The surface covered by this nanobody, on an MmcQ/YjbR family DNA-binding protein, consisted mostly of strands, with exposed aromatic side chains and several lysines. All structures and binding effects described here were computed, and only experiments could confirm them.

Target: MDARAVQDLVLRLPGAEEHEGWAGQPAYKVRKKGFAYLSEDESTLFLKALREEQQAMIAENPEVYASWWESGRFGWLSIDLAGADDEEVAELITEAWRLNAPKYLIAQLEPE

Starting nanobody: EVQLVESGGGLVQAGGSLRLSCVASGIDFGLFLMAWYRQPPGNERDWVATIAPDGTYYADSVKGRFTVSRDNAKNTLYLQMNSLEPEDTATYYCWDFFDDIWGQGTLVTVSS

Co-folded model of the target and the binder:
């Protein structure tokens, strides 16, 4: 998956907004809370994740997934986009968004 | 809730050095994307430096003189300021990009 595919996928999520950082690289927020960041060269995606999920991903594929930071129940999962499975990344992006999104936005994606 | 508290400001002569600290606290604190800004007297708040997972970034006016760093074990962001000039006089703020949280600031005065 490349940076354009990440952008397209993120911007389909309810309430997701693209923000330009200090060096022009895209970052993504929902309700003013960040959940995704692309590195300056766009090769690495950083996602908010539950700590247990982060540890499981790293254990399964440490050449693609790494831990950047952990605090409380959350951390930031580093993803090498060239090596990552596209469907897996898409699920991880959606989960990162869900961690920050209010219930009324989640309902727009997953109506009952 | 996340809180940021800056310290280390003071009066210093031109050519001197100071090290600023920004201590973060909170249950879901993320030290992922942190920045230093400064507001000179009577002026707008200007970006100084950013620490991100993919590296550090600096405004042209401080490159080679300022170094941003972090100590994850202490939840602390640092700004090492060397070769200070009177134009560096400002209130310095730390900023958590993803939580959109600012500290209260610490005043640095550089005398000629």
């Amino acid at each position: 998956m490349d940076a354009r595919a990440v952008q397209d996928l993120v911007l389909r999520l309810p309430g997701a907004e693209e923000h330009e950082g200090w060096a022009g690289q895209p970052a993504y927020k929902v309700r003013k809370k960040g959940f995704a960041y692309l590195s300056e060269d766009e090769s690495t995606l950083f996602l908010k994740a539950l700590r247990e999920e982060q540890q499981a991903m790293i254990a399964e594929n440490p050449e693609v997934y790494a831990s950047w930071w952990e605090s409380g129940r959350f951390g930031w999962l580093s993803i090498d986009l060239a090596g990552a499975d596209d469907e897996e990344v898409a699920e991880l992006i959606t989960e990162a968004w869900r961690l920050n999104a209010p219930k009324y936005l989640i309902a727009q994606l997953e109506p009952e | 809730e996340v809180q940021l508290v800056e310290s280390g400001g003071g009066l210093v002569q031109a050519g001197g050095s100071l090290r600023l600290s920004c201590v973060a606290s909170g249950i879901d604190f993320g030290l992922f994307l942190m920045a230093w800004y400064r507001q000179p007297p009577g002026n707008e708040r200007d970006w100084v430096a950013t620490i991100a997972p993919d590296g550090t970034y600096y405004a042209d006016s401080v490159k080679g003189r300022f170094t941003v760093s972090r100590d994850n074990a202490k939840n602390t962001l640092y700004l090492q300021m060397n070769s200070l000039e009177p134009e560096d006089t400002a209130t310095y703020y730390c900023w958590d990009f993803f939580d959109d949280i600012w500290g209260q600031g610490t005043l640095v005065t550089v005398s000629s």

Numbering ran sequentially along each chain, without an antibody scheme. Each variant was built on the best design so far, the incumbent, and its substitutions were kept only if it outperformed that design.

## Variant 1

L33Y/D54E/F98I altered all three CDR loops. L33 had rested on target W22 and Y37, D54 had hydrogen-bonded to target Y37 and E40, and F98 had met target G34 and W76. The variant underperformed badly in silico. No reliable pose emerged, leaving the cause open.

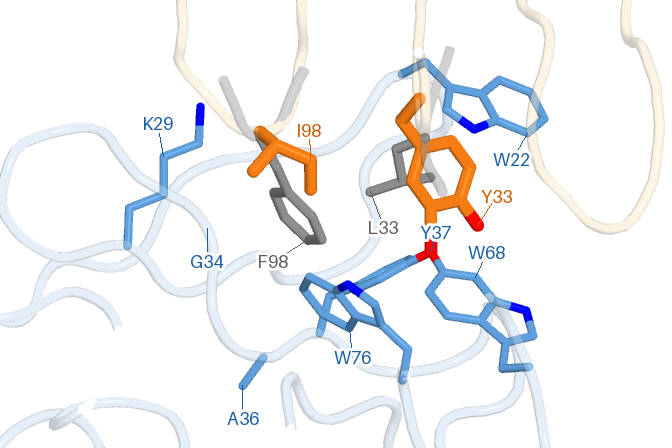
F98I and L33Y near target W22, Y37 and W76, with old side chains gray, new ones orange and target residues blue. These views use one predicted model apiece and draw its polar contacts as dashes; the description keeps to bonds found in a majority of the models.

## Variant 2

D28E/F97P/F98L changed a peripheral aspartate and both CDR3 phenylalanines, of which F97 had contacted target H19, A27 and K29. In silico it underperformed by a wide margin. Its placement was uncertain, but proline, which restricts the backbone and lacks an amide hydrogen, may have distorted CDR3.

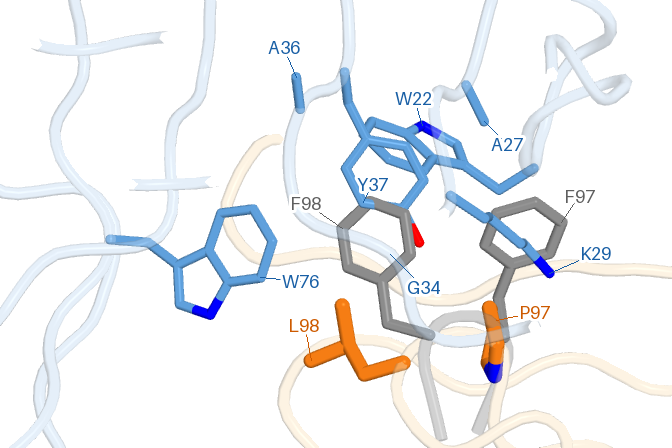
F98L and F97P beside target A27, K29 and W76.

## Variant 3

I27Y/D28N/P53V replaced two CDR1 residues that grazed target S71 and a CDR2 proline seated against target Y37, F46 and W68. It greatly underperformed the incumbent in silico, with no dependable structure to show why.

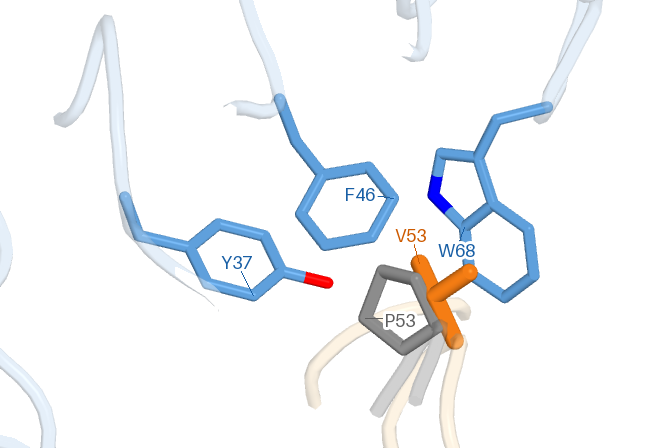
P53V against target Y37, F46 and W68.

## Variant 4

In G30V/Y57W/D100E, the main contact residue was Y57, which had lain against target W22 and E40. Heavy underperformance followed in silico. The pose was unresolved, though the larger ring or the loss of a flexible glycine could have spoiled the fit.

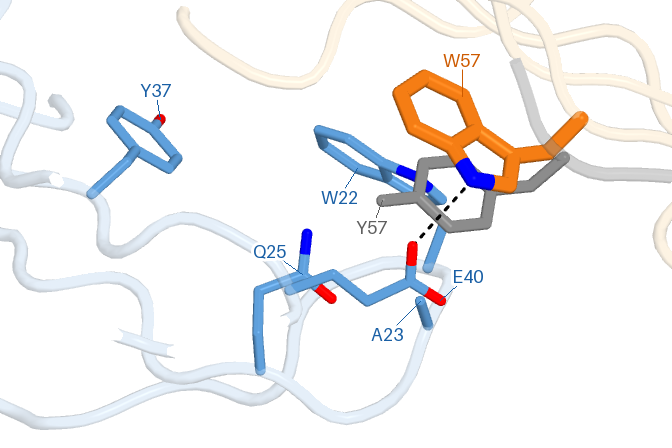
Y57W near target W22 and E40.

## Variant 5

I27Y/L33Y/F98K added two CDR1 tyrosines and put a charge where F98 had touched target G34 and W76. This variant underperformed severely in silico and had no clear pose. Lysine plausibly suited that aromatic patch poorly.

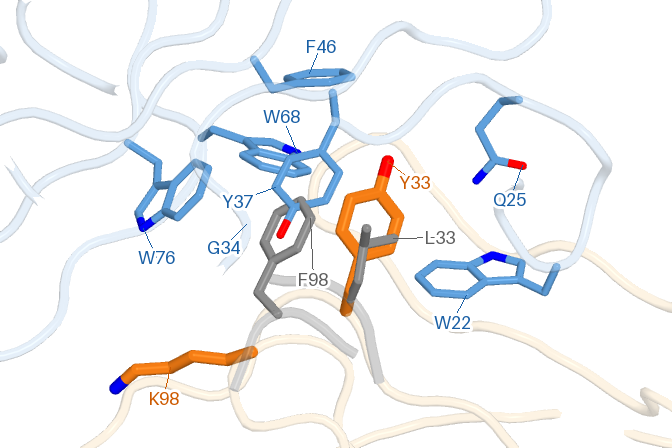
F98K and L33Y among target W22, G34, Y37 and W76.

## Variant 6

L33K/P53V/Y57L exchanged three residues that together covered target W22, Y37, E40, F46 and W68. It underperformed sharply in silico. No contacts could be trusted, but burying a charge among these rings and removing a tyrosine may both have been costly.

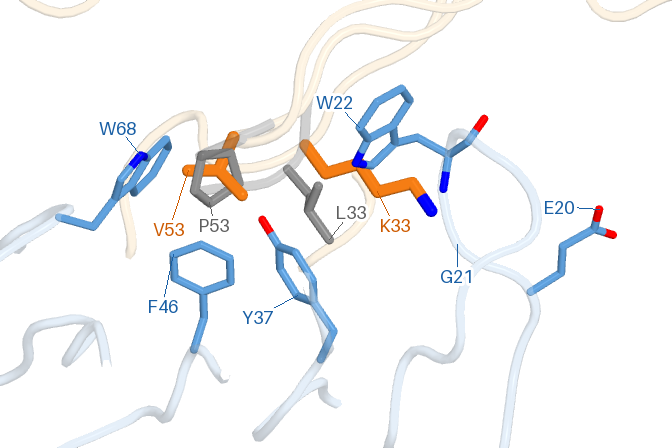
P53V and L33K near target W22, Y37 and W68.

## Variant 7

L31H/F32Y/D54N modified L31, which had no stable contact, F32, which nestled among target Y37, W68 and W76, and the hydrogen-bonding D54. The variant underperformed in silico, though less steeply than its predecessors. An uncertain pose left the loss unexplained.

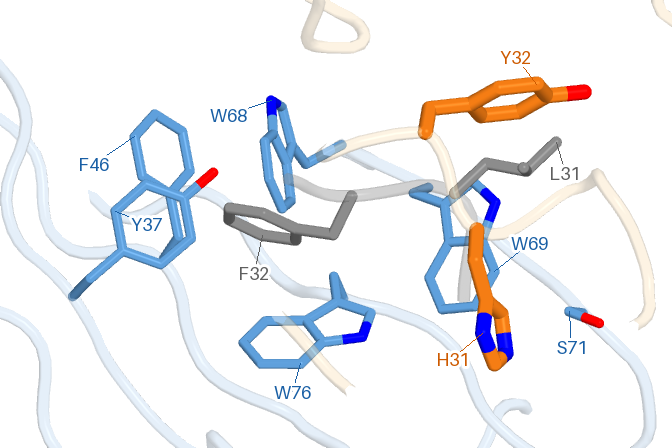
F32Y and L31H beside target Y37, W68, W69 and W76.

## Variant 8

F29D/L33Y/D54E placed an acid where F29 had only brushed target W69 and S71, and changed two residues touching target Y37. It outperformed the starting design in silico and became the incumbent.

The new D29 formed a salt bridge with target K48 and a backbone hydrogen bond to target W76. Y33 hydrogen-bonded to the backbone of target W22, while E54 kept the aspartate's contacts. Trading an underused ring for a charge pair probably helped most, although F29D was never tested alone.

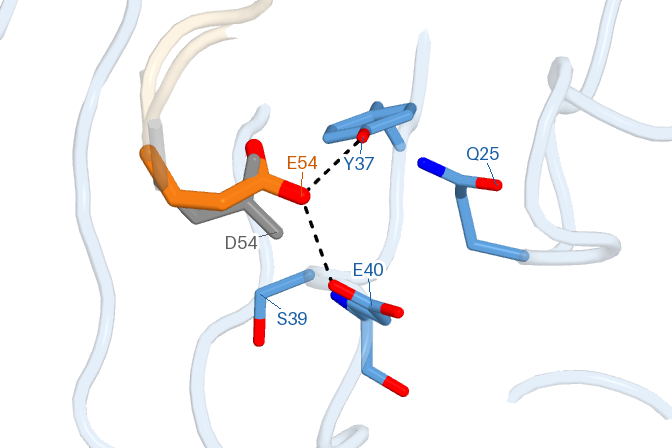
D54E beside target Y37, S39 and E40.

## Variant 9

Y33F/F97A/F98I removed the hydroxyl from Y33, a partner of target W22, along with the CDR3 rings that touched target H19, K29, Y37 and W76. In silico the result greatly underperformed the new incumbent. No convincing pose was found, but alanine may have been too small to replace F97.

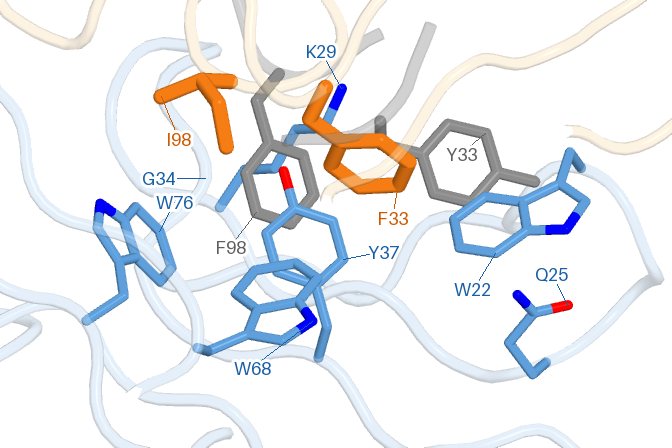
F98I and Y33F near target W22, G34 and Y37.

## Variant 10

G30N/T50V/F98Y altered light contacts with target W69 and W22, and added a hydroxyl to the ring lying on target A27, G34, Y37 and W76. It underperformed in silico. V50 sat more firmly on target W22, but Y98 lost target A27, and the salt bridge from D29 to target K48 disappeared. Such losses likely outweighed the added packing.

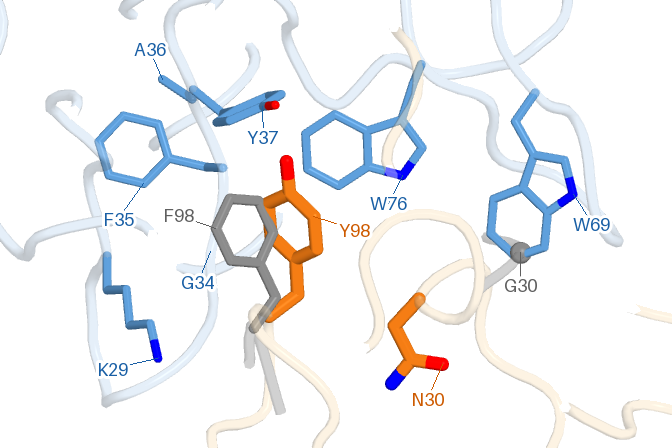
F98Y and G30N near target G34, Y37, W69 and W76.

## Variant 11

F32Y/T50P/D99G changed F32 in the target's aromatic cluster, T50 beside target W22, and D99, which had paired with target K33. A large underperformance resulted in silico, without a settled pose. Glycine could not keep the salt bridge, and proline may have strained CDR2.

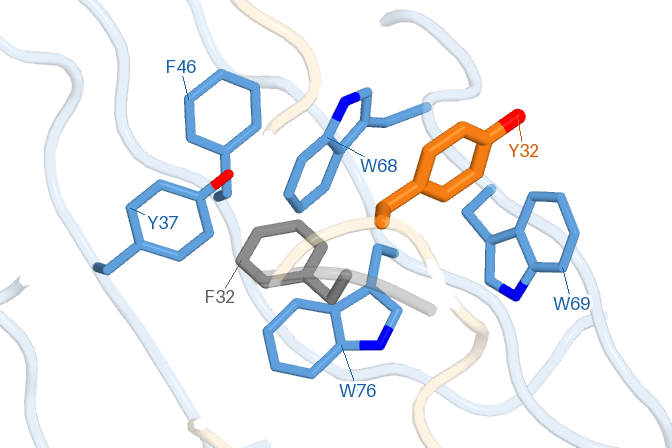
F32Y among target Y37, F46, W68 and W76.

## Variant 12

Before D28N/Y57V/F98G, D28 had touched target F74, Y57 had hydrogen-bonded to target E40, and F98 had paired backbones with target G34. The variant underperformed heavily in silico. N28 kept its contact, but V57 held none steadily, and G98 lost the backbone bond and nearly all packing. New contacts elsewhere with target W68 and W69 apparently could not compensate.

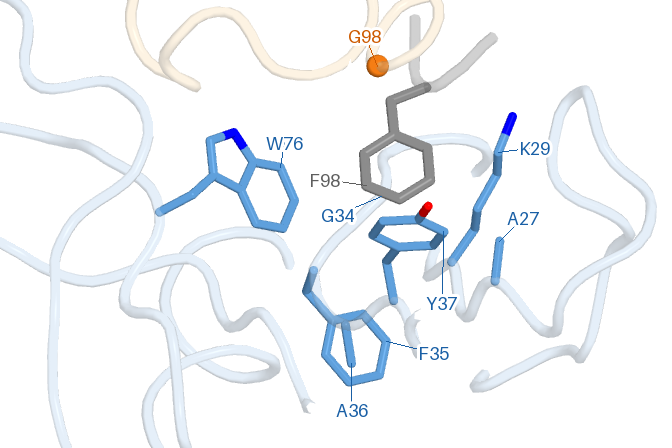
F98G beside target G34, Y37 and W76.

## Variant 13

F32R/P53I/F97Y replaced two residues bearing on target Y37, F46 and W68, plus the ring beside target K29. It roughly matched the incumbent in silico and was not kept.

R32 lay against target W68 and W76, I53 extended its packing to target W76, and Y97 hydrogen-bonded to the backbone of target E20. Meanwhile E54 and Y57 lost contacts with target S39 and E40, so gains and losses may have cancelled.

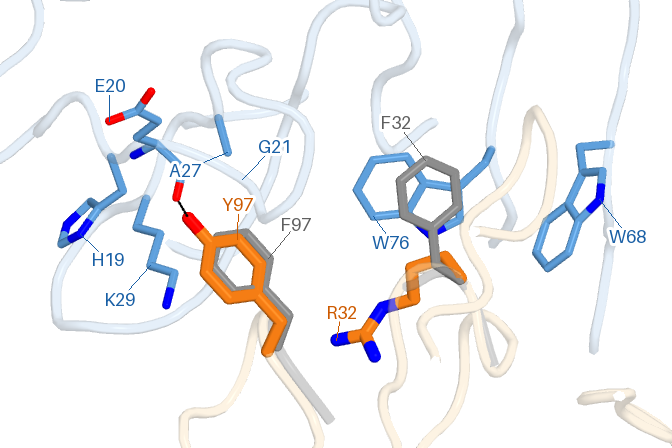
F97Y and F32R near target E20, K29, W68 and W76.

## Variant 14

F32A/A52G/F98I shrank three residues. F32 had contacted target Y37, F46, W68 and W76, A52 had skimmed target Y37, and F98 had covered target A27, G34, Y37 and W76. In silico this variant far outperformed the incumbent and replaced it.

A32 settled against target W68 and W69, while I98 retained packing on target Y37 and W76 and the backbone bond to target G34. D29 gained a second salt bridge, to target K33, and CDR1 gained backbone hydrogen bonds to target W69 and S71, although Y33 and E54 each lost a hydrogen bond. Less bulk probably let CDR1 seat more closely, but no single substitution could be credited. F98I had also appeared in two poor variants, a reminder that a combination's result need not reflect each member.

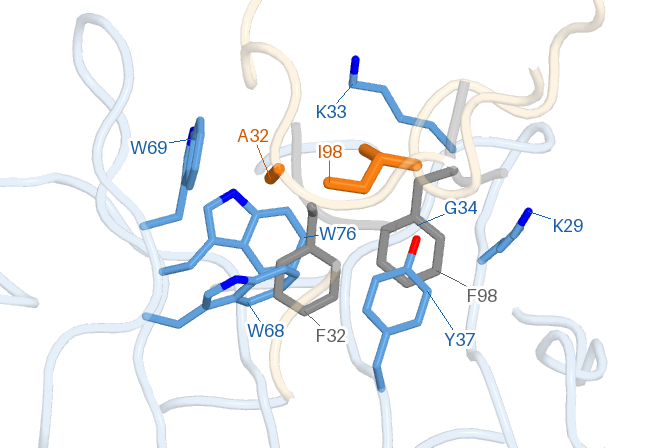
F98I and F32A among target G34, Y37, W68, W69 and W76.

## Variant 15

D29I/G30A/G52D replaced the acid bridging target K33 and K48, a glycine hydrogen-bonded to target S71, and another close to target W68. It underperformed drastically in silico. The pose was indeterminate, but isoleucine could form neither salt bridge, a likely contributor.

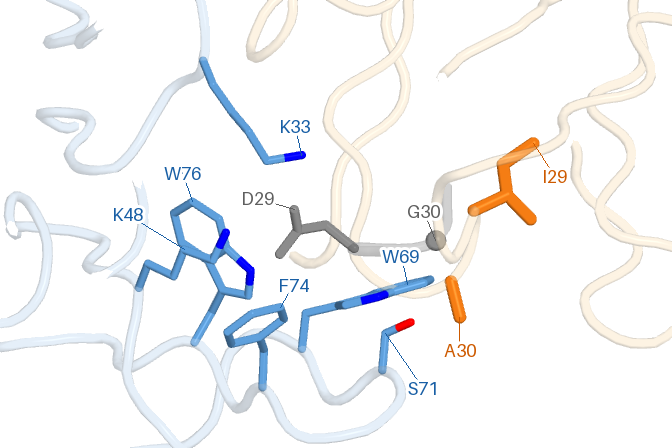
D29I and G30A laid onto the incumbent's pose, near target K33, K48 and S71.

## Variant 16

D29Y/Y33E/F97Y exchanged the same acid, the tyrosine on target Y37 and W68, and the phenylalanine on target G21 and W22. The underperformance in silico was large, and no credible pose remained. Since F97Y had been tolerated in variant 13, the CDR1 substitutions were the likelier cause.

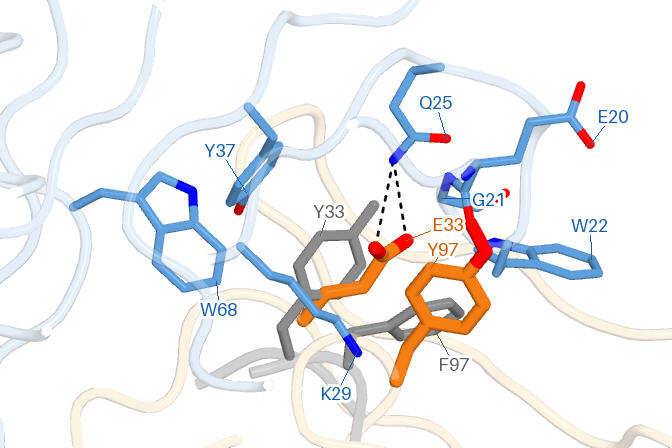
F97Y and Y33E near target G21, W22, Y37 and W68.

## Variant 17

L31F/A32E/T50R enlarged the barely engaged L31 and put charges where A32 had met target W68 and W69 and T50 had met target W22. It underperformed greatly in silico. The complex was poorly defined, though long charged side chains may have fitted badly against these tryptophans.

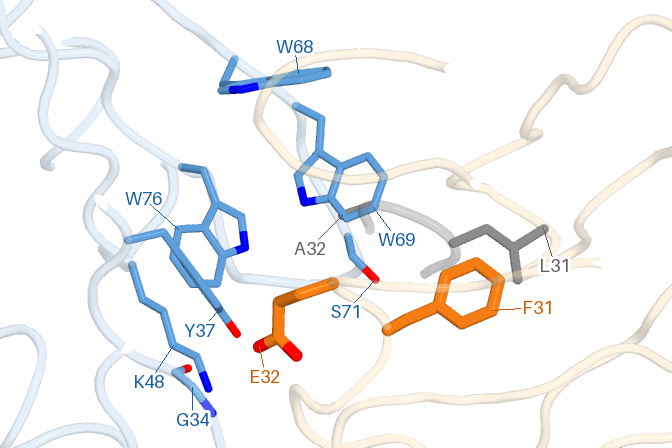
A32E and L31F beside target W68, W69 and W76.

## Variant 18

D29F/E54D/F97M restored two starting residues, at positions contacting target K33 and K48 and target S39, E40 and F46, and removed the ring on target W22. In silico it underperformed by a wide margin and could not be placed reliably. Losing the D29 salt bridges was again a plausible reason.

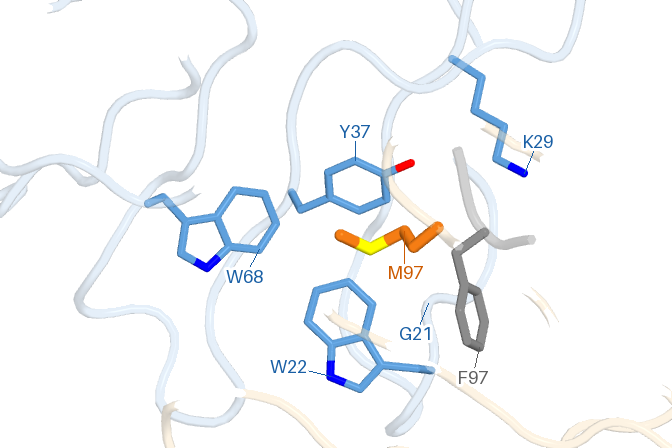
F97M near target G21, W22 and K29.

## The final design

Variant 14 was the best overall. It carried F29D/F32A/L33Y/A52G/D54E/F98I and far outperformed the starting nanobody in silico.

Final sequence: EVQLVESGGGLVQAGGSLRLSCVASGIDDGLAYMAWYRQPPGNERDWVATIGPEGTYYADSVKGRFTVSRDNAKNTLYLQMNSLEPEDTATYYCWDFIDDIWGQGTLVTVSS

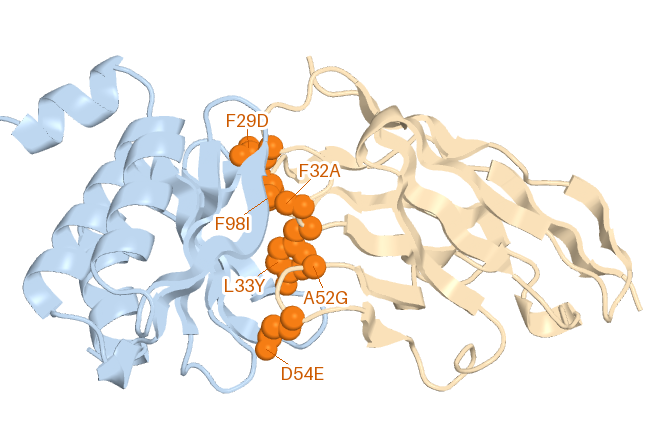
The final complex, with the target pale blue, the binder pale orange and side chains differing from the start as orange spheres.

## What the predictions favored

The predictions favored acids facing the target's lysines: binder D29 with target K33 and K48, D99 with target K33, and D100 with target K29. Against the aromatic cluster, they favored small residues at binder positions 32 and 52 combined with tyrosine at 33 and hydrophobic side chains at 53 and 98. Binder W47, T50, Y57 and F97 covered target W22, while backbone hydrogen bonds tied CDR1 to target W69 and S71, and CDR3 to target G34.

Because substitutions always came in threes, the warnings were tentative. The predictions disfavored variants that removed the acid at binder position 29 or 99, lost the aromatic ring at 97, put a charge at 33 or lysine or glycine at 98, or replaced binder G30, T50 or Y57.